Client: The target is an ArsR family transcriptional regulator: MCNDVSCKPPEDVPPNWLRLRNFVRALRFPTRWLIIRYIGNGSRSTREIYEYLIKKGEQLTKSGLYYHLSELKNAGIIEVAGYIEEGGGAPEKVWRLKTKKIVINLLETEEAGD

The starting antibody Fv, numbered sequentially along its heavy (HC) and light (LC) chains, is: VH: QVQLQESGPGLVKPSETLSLTCTVSGFSVSDDVWHWVRQAPGKGLEWLGVIDDEGDTEYNTPFTSRLTISVDTSKNQFSLKLSSVTAADTAVYYCARIYDPARPHWGQGTLVTVSS VL: EIVLTQSPDFQSVTPKEKVTITCRASQSVDFVLHWYQQKPDQSPKLLIKHADELASGIPSRFSGSGSGTDFTLTINSLEAEDAATYYCQQLYSNPITFGQGTKLEIK

The predicted pose of the binder on its target:
């Protein structure tokens, strides 16, 4: 049968499966985990995140970072916390985690605790 | 509502500079990254490059010596200049926002013909 | 650079038939593959994002599948309005690249 996230799900797919697939797709890039850990419980500007990733040896461009940030934002994992001005240029976005924990309740009759 | 509109001369002579402007409406040009893509008549789509919200650019390899993308925040615009054009640069030019997979936006496109 | 190769280049199809278009990447793009529809004198319109997610406002007769290097766009019951050129696009790495296009005509 299908054993790939790209396969069409069975027609009677429970909501928990769809939530899991969406998070898996957002989080299956190692670079995005570095971003999440670097932001941590605080906030980081786009420039800070980029410089951190380069320092960690990541092979990406500044524009490629925007794709990763957009995907994490659209998945509800990060959000824009504000803007700062550094170096006299245009305002720079500052990012924070929107959620620090993902809970998938395997039994749909209860909300995820904690 | 976000709208992108290309403008510029539709006819450019060989060896001159092709110059186009994209006007962004309903959204600040400073809040995203912006792309130029072109399509020669009867051909496929070709990515030219991108400018980010800090003015940093990245160009597709064939264009690095000829292409300049810039932003003018006071007019809410970003622009393309392609120097030393030939007939091979005849195309429809699109400005676009394509890194947001939730809602990509494309201009309507403008044909630029390179001819004597 | 990641080359995307579509097949077929052209297809003439009877209304109500099922249409399948393929896109092969020269190296893995994971699921970061999108499909666009372009009608004459119009800008590209997003159909499918992330290989298999239907874009907002797109009819359910469109679907996508695949991951890694092999991707498929399916139109389950072709409508006259689906006559267009279809492009796959990868956003996995720069430079952003597109397939060469597949033109669909209605018989």
């Amino acid at each position: 049968m299908c054993n790939d996230v790209s396969c069409k799900p069975p027609e009677d797919v429970p909501p928990n499966w769809l939530r899991l697939r969406n998070f898996v797709r957002a989080l299956r890039f190692p670079t995005r985990w570095l971003i999440i850990r670097y932001i941590g419980n605080g906030s980081r500007s786009t420039r800070e995140i980029y410089e951190y990733l380069i320092k960690k040896g990541e092979q990406l461009t500044k524009s490629g970072l925007y794709y990763h940030l957009s995907e994490l934002k659209n998945a509800g994992i990060i959000e824009v916390a504000g803007y700062i001005e550094e170096g006299g240029g245009a305002p720079e976005k500052v990012w924070r985690l929107k959620t620090k924990k993902i809970v998938i309740n395997l039994l749909e009759t209860e909300e995820a605790g904690d | 509502q976000v709208q992108l509109q290309e403008s510029g001369p539709g006819l450019v002579k060989p060896s001159e500079t092709l110059s186009l402007t994209c006007t962004v409406s309903g959204f600040s040009v400073s809040d995203d990254v912006w792309h130029w893509v072109r399509q020669a008549p009867g051909k496929g789509l070709e990515w030219l490059g991108v400018i980010d919200d800090e003015g940093d650019t990245e160009y597709n390899t064939p264009f690095t010596s000829r292409l300049t993308i810039s932003v003018d925040t006071s007019k809410n615009q970003f622009s393309l200049k392609l120097s030393s054009v030939t007939a091979a640069d005849t195309a429809v030019y699109y400005c676009a926002r394509i890194y947001d997979p939730a809602r990509p936006h494309w201009g309507q496109g403008t044909l630029v013909t390179v001819s004597s | 650079e990641i080359v995307l190769t579509q097949s077929p280049d052209f297809q003439s199809v009877t209304p109500k038939e099922k249409v399948t278009i393929t896109c092969r990447a020269s190296q893995s793009v994971d699921f970061v593959l999108h499909w666009y529809q372009q009608k004459p004198d119009q800008s590209p319109k997003l159909l499918i994002k992330h290989a298999d997610e239907l874009a907002s406002g797109i009819p359910s007769r469109f679907s996508g599948s695949g991951s890694g290097t092999d991707f498929t766009l399916t139109i389950n019951s072709l409508e006259a309005e689906d006559a267009a050129t279809y492009y796959c696009q990868q956003l996995y790495s720069n430079p952003i690249t597109f397939g060469q296009g597949t033109k669909l005509e209605i018989k």

Consultant: Every structure and outcome here comes from computational prediction, not from an assay.

Client: The first mutant changes HC Pro101 to Asp. The proline grazes target Ser70, Glu71 and Asn74. Does it lose predicted affinity?

Consultant: Yes, a great deal, so the starting design remains the reference. No reliable pose emerges to show why, but the loop may need proline's rigidity or tolerate charge poorly here.

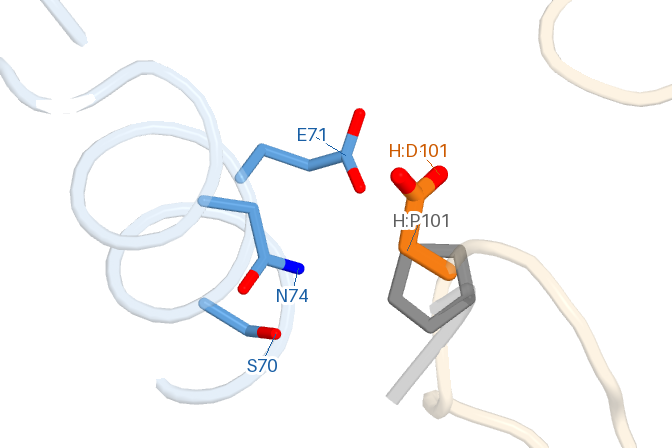
HC Pro101 to Asp, with the old side chain gray, the new one orange, and target Ser70, Glu71 and Asn74 blue. Each close-up shows one of several predicted models, with close polar atoms joined by dashes; the text follows the consensus of the predictions, so the two can differ.

Client: HC Arg103, also in CDR-H3, has no steady target contact. Is HC Arg103 to Asn predicted to bind more strongly?

Consultant: Yes, it appears to, and it becomes the reference. Asn only brushes target Asn74, which explains little. Shedding a positive charge may suit a site rich in arginine and lysine.

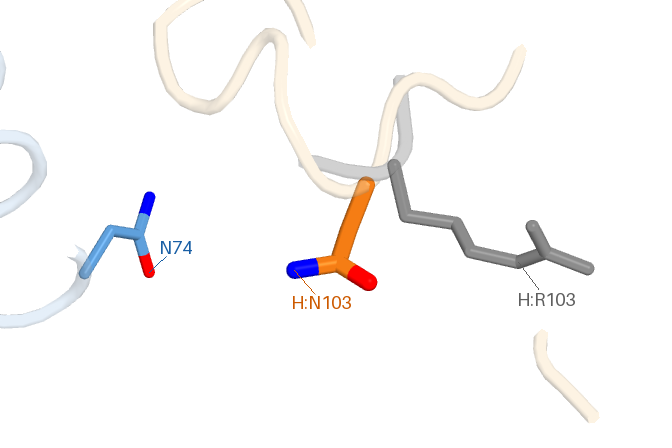
HC Arg103 to Asn, with target Asn74.

Client: HC Tyr99 lies against target Ser63 and Tyr67, and its backbone hydrogen-bonds to Ser70. Is HC Tyr99 to Phe better, worse or the same as the reference?

Consultant: Worse, by prediction. Phe keeps the packing, but the Ser70 bond is absent. The hydroxyl may help position the loop.

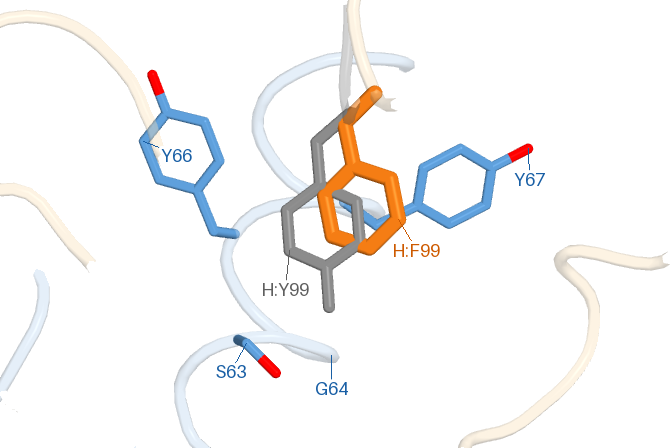
HC Tyr99 to Phe, with target Ser63, Tyr66 and Tyr67.

Client: Would HC Tyr99 to Ala, removing the ring that meets target Ser63 and Tyr67, be an improvement?

Consultant: No, a large predicted step backward, with no dependable pose. A methyl group probably cannot cover the surface that the ring does.

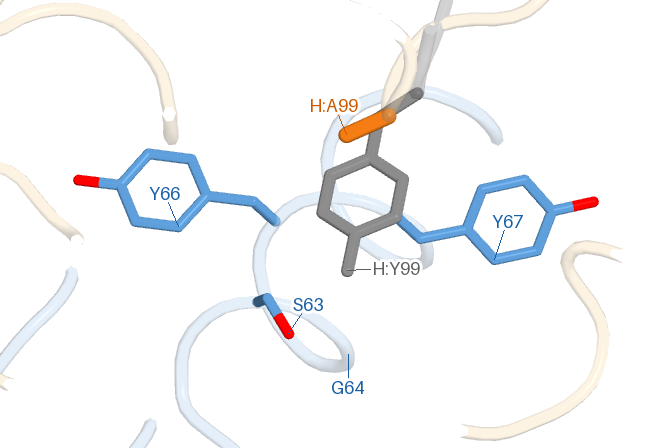
HC Tyr99 to Ala, with target Ser63, Tyr66 and Tyr67.

Client: Next, HC Tyr99 to Trp comes with LC Glu53 to Asp, where the glutamate forms a salt bridge with target Arg25. Does this mutant lose affinity?

Consultant: Yes, predicted affinity falls sharply, and the antibody cannot be placed with confidence. Trp may be too bulky, or Asp too short to reach the arginine, but their effects cannot be separated.

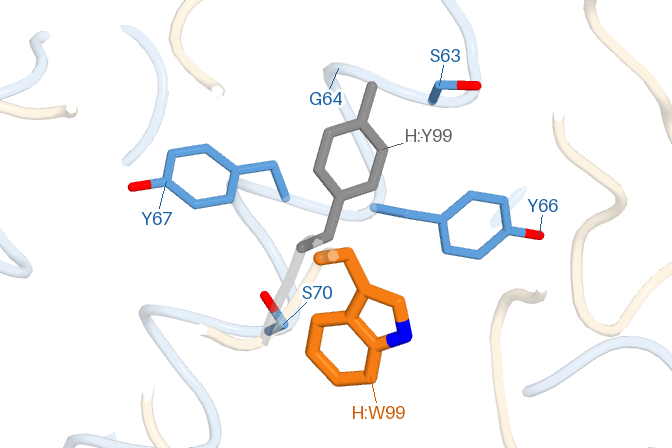
HC Tyr99 to Trp, with target Ser63, Tyr66, Tyr67 and Ser70.

Client: LC Tyr92, in CDR-L3, rests on target Phe29. Is LC Tyr92 to Leu predicted to bind more strongly?

Consultant: Yes, and it joins HC Asn103 in the reference. Leu rests on the same phenylalanine, so the contacts leave the gain unexplained. A smaller, nonpolar side chain may fit that ring more comfortably.

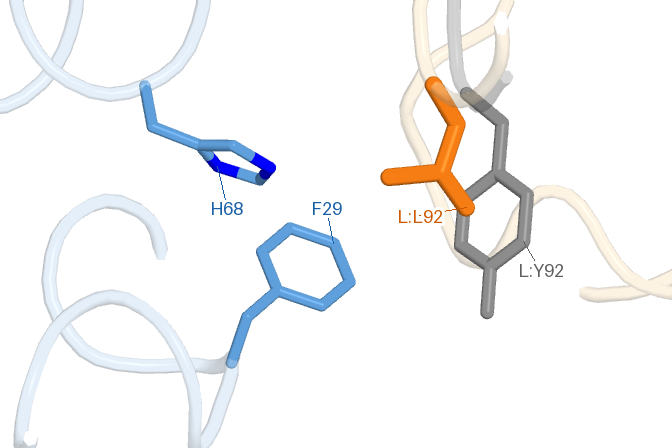
LC Tyr92 to Leu, with target Phe29 and His68.

Client: In this reference, HC Tyr99 touches target Tyr66 as well as Ser63, Tyr67 and Ser70. Is HC Tyr99 to Phe now better, worse or the same?

Consultant: Worse again in the prediction. Phe keeps all those contacts, including the backbone bond, and HC Asp56 gains packing against target Lys62. The hydroxyl seems to matter in a way the contacts do not reveal.

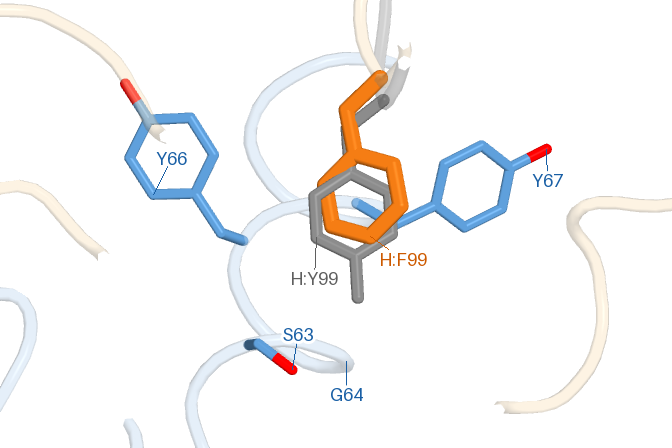
HC Tyr99 to Phe, with target Ser63, Gly64, Tyr66 and Tyr67.

Client: HC Asp56, in CDR-H2, forms a salt bridge with target Lys62. Is HC Asp56 to Asn predicted to be an improvement?

Consultant: No, a step backward. Asn hardly reaches the lysine, and salt bridges also disappear between HC Asp52 and target Lys62, and between HC Asp53 and target Lys93. Since Asn is similar in size, the charge is probably what helps hold this acidic loop against the lysines.

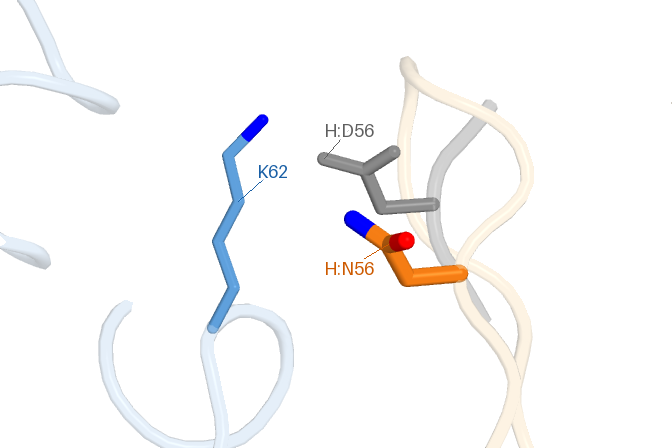
HC Asp56 to Asn, with target Lys62.

Client: LC Asp30, in CDR-L1, sits against target Arg28 and Phe29 and pairs with the arginine's charge. Does LC Asp30 to Asn lose affinity?

Consultant: Yes, modelled affinity drops. Asn still meets Phe29 but gives up both the packing and the salt bridge with Arg28. Losing hold of that arginine altogether is the likely cost.

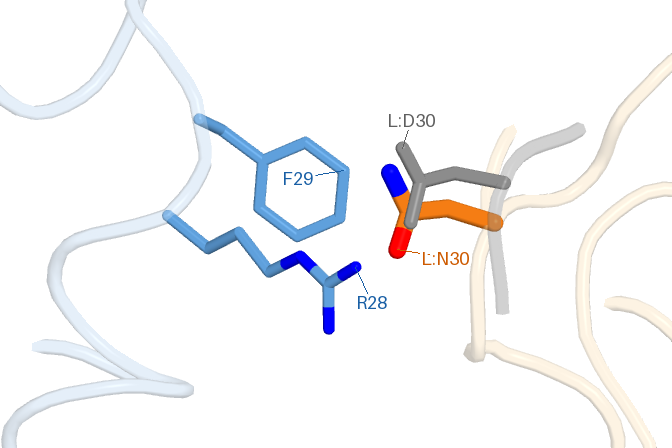
LC Asp30 to Asn, with target Arg28 and Phe29.

Client: HC Glu58 hydrogen-bonds to target Thr61 and Ser63 and leans on Thr61. Is HC Glu58 to Thr predicted to bind more strongly?

Consultant: No, it is expected to bind far more weakly. Thr keeps only the Ser63 bond, while HC Asp53 loses its bridge to target Lys93 and HC Tyr99 its packing against target Tyr66. Glutamate's reach to Thr61 may steady the surrounding interface.

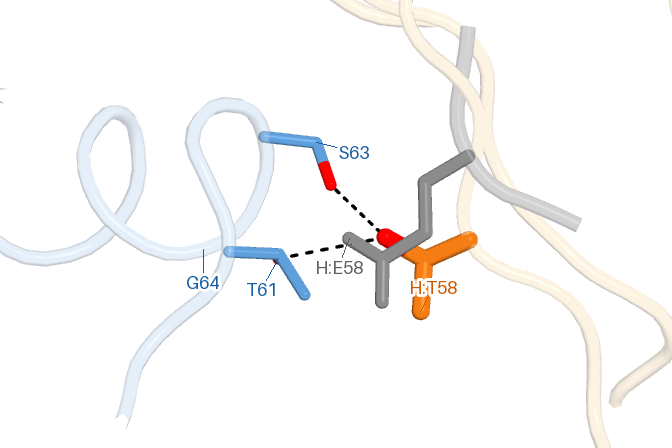
HC Glu58 to Thr, with target Thr61, Ser63 and Gly64.

Client: Now LC Asp30 to Val comes with LC Leu91 to Ile. The aspartate engages target Arg28 and Phe29, and the leucine touches target Tyr67. Is the pair better, worse or the same?

Consultant: Better, by prediction, and both substitutions enter the reference. Val lacks the salt bridge but, unlike Asn, stays against both Arg28 and Phe29, while Ile keeps the Tyr67 contact. Nonpolar packing may make up for the charge, though neither substitution can take the credit alone.

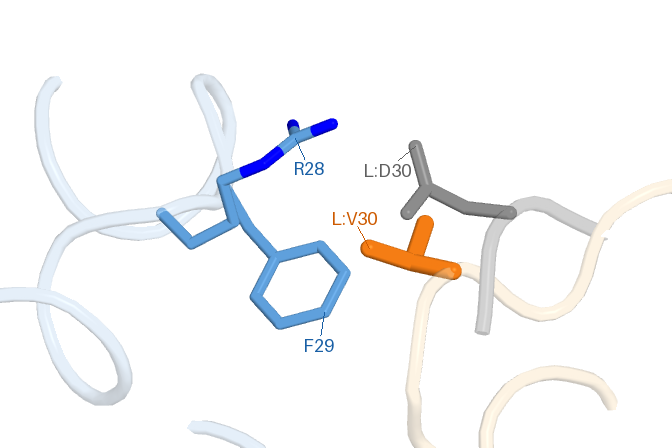
LC Asp30 to Val, with target Arg28 and Phe29.

Client: LC Ala55, in CDR-L2, makes no consistent target contact. Would LC Ala55 to Met improve on the reference?

Consultant: Yes, it is a predicted improvement and is carried forward. Met makes no consistent contact either, but HC Pro101 now settles against target Tyr67. The effect is probably indirect, perhaps through support of CDR-H3.

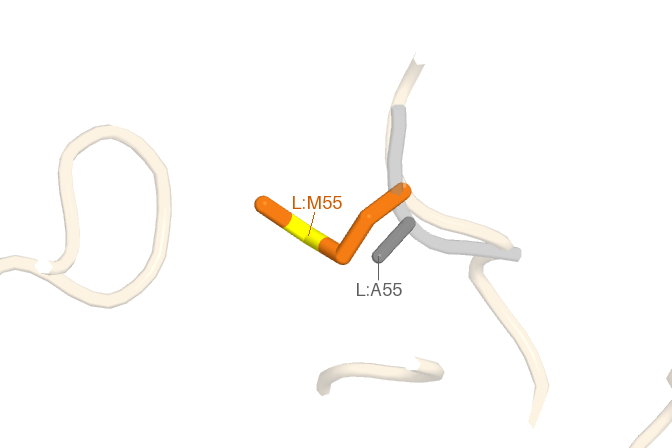
LC Ala55 to Met, with no target residue close enough to draw.

Client: LC Val32 nestles against target Phe29 and Tyr67. Does LC Val32 to Phe lose affinity?

Consultant: Yes, the computed loss is large, and no trustworthy pose remains. The space beside those aromatic residues is probably too tight for another ring.

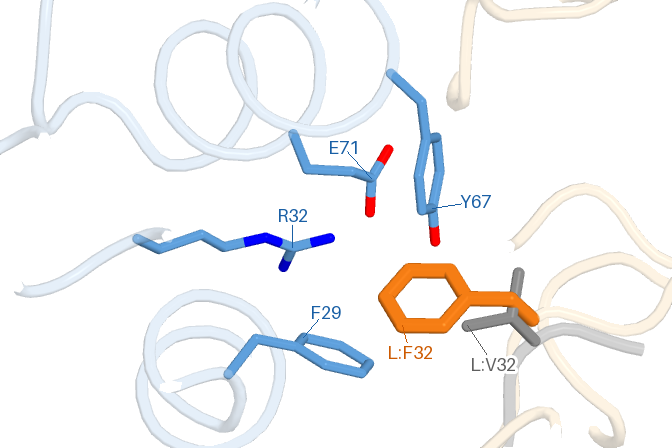
LC Val32 to Phe, laid onto the reference pose, with target Phe29, Arg32, Tyr67 and Glu71.

Client: Take LC Asp52 to Trp with LC Leu92 to Tyr. The aspartate forms salt bridges with target Arg21 and Arg25, and the leucine meets target Phe29. Is stronger binding predicted?

Consultant: No, predicted binding is much weaker. Trp trades the bridges for packing along target Ser6 through Pro9 and Arg21, plus a hydrogen bond to the Ser6 backbone. Tyr still meets Phe29. LC His50 and Glu53 gain packing against target Arg25, while LC Val30 loses target Arg28. The missing bridges probably hurt, but Tyr already ranks below Leu at LC position 92, so both substitutions may contribute.

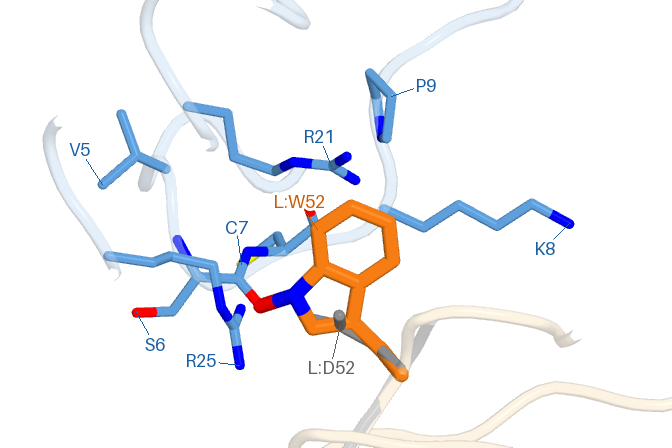
LC Asp52 to Trp, with target Val5 through Pro9, Arg21 and Arg25.

Client: HC Pro101 lies against target Tyr67 in the reference. Is HC Pro101 to Arg better, worse or the same?

Consultant: Far worse, as modelled. Arg gains a hydrogen bond to target Ser70 and a salt bridge with Glu71, but HC Asp31 and Asp100 lose their hydrogen bonds to target Lys93 and Asn74, respectively. With either charge faring badly here, proline's shape is probably what counts.

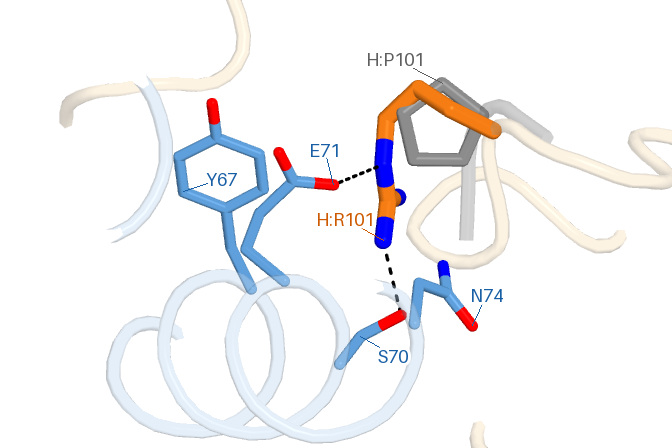
HC Pro101 to Arg, with target Tyr67, Ser70, Glu71 and Asn74.

Client: Which design is best overall?

Consultant: The one combining HC Arg103 to Asn with LC Asp30 to Val, Ala55 to Met, Leu91 to Ile and Tyr92 to Leu. It ranks far above the start, with a confidently predicted interface: VH: QVQLQESGPGLVKPSETLSLTCTVSGFSVSDDVWHWVRQAPGKGLEWLGVIDDEGDTEYNTPFTSRLTISVDTSKNQFSLKLSSVTAADTAVYYCARIYDPANPHWGQGTLVTVSS VL: EIVLTQSPDFQSVTPKEKVTITCRASQSVVFVLHWYQQKPDQSPKLLIKHADELMSGIPSRFSGSGSGTDFTLTINSLEAEDAATYYCQQILSNPITFGQGTKLEIK

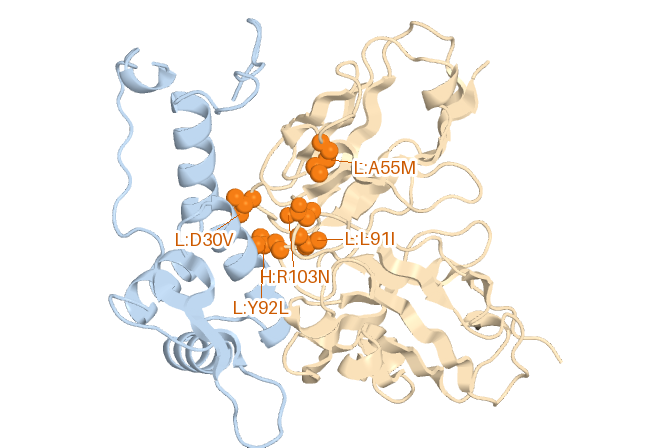
The final complex, with the target pale blue, the binder pale orange and side chains that differ from the start as orange spheres.

Client: What does this target want from a binder?

Consultant: The predictions favor acids facing most of its basic residues: HC Asp52, Glu54 and Asp56 at target Lys62, HC Asp53 at target Lys93, LC Asp52 at target Arg21 and Arg25, and LC Glu53 at target Arg25. They also favor the long HC Glu58 for hydrogen bonds to target Thr61 and Ser63.

Around target Phe29, Tyr66 and Tyr67, they favor HC Tyr99 with its hydroxyl, HC Pro101, and modest nonpolar side chains at LC positions 30, 32, 91 and 92, alongside LC Phe31. Outside the main contacts, they prefer HC Asn103 and LC Met55.

They argue against neutralizing HC Asp56, shortening HC Glu58, replacing HC Tyr99 or Pro101, putting Asn at LC position 30, or adding a bulky ring at LC position 32 and probably 52.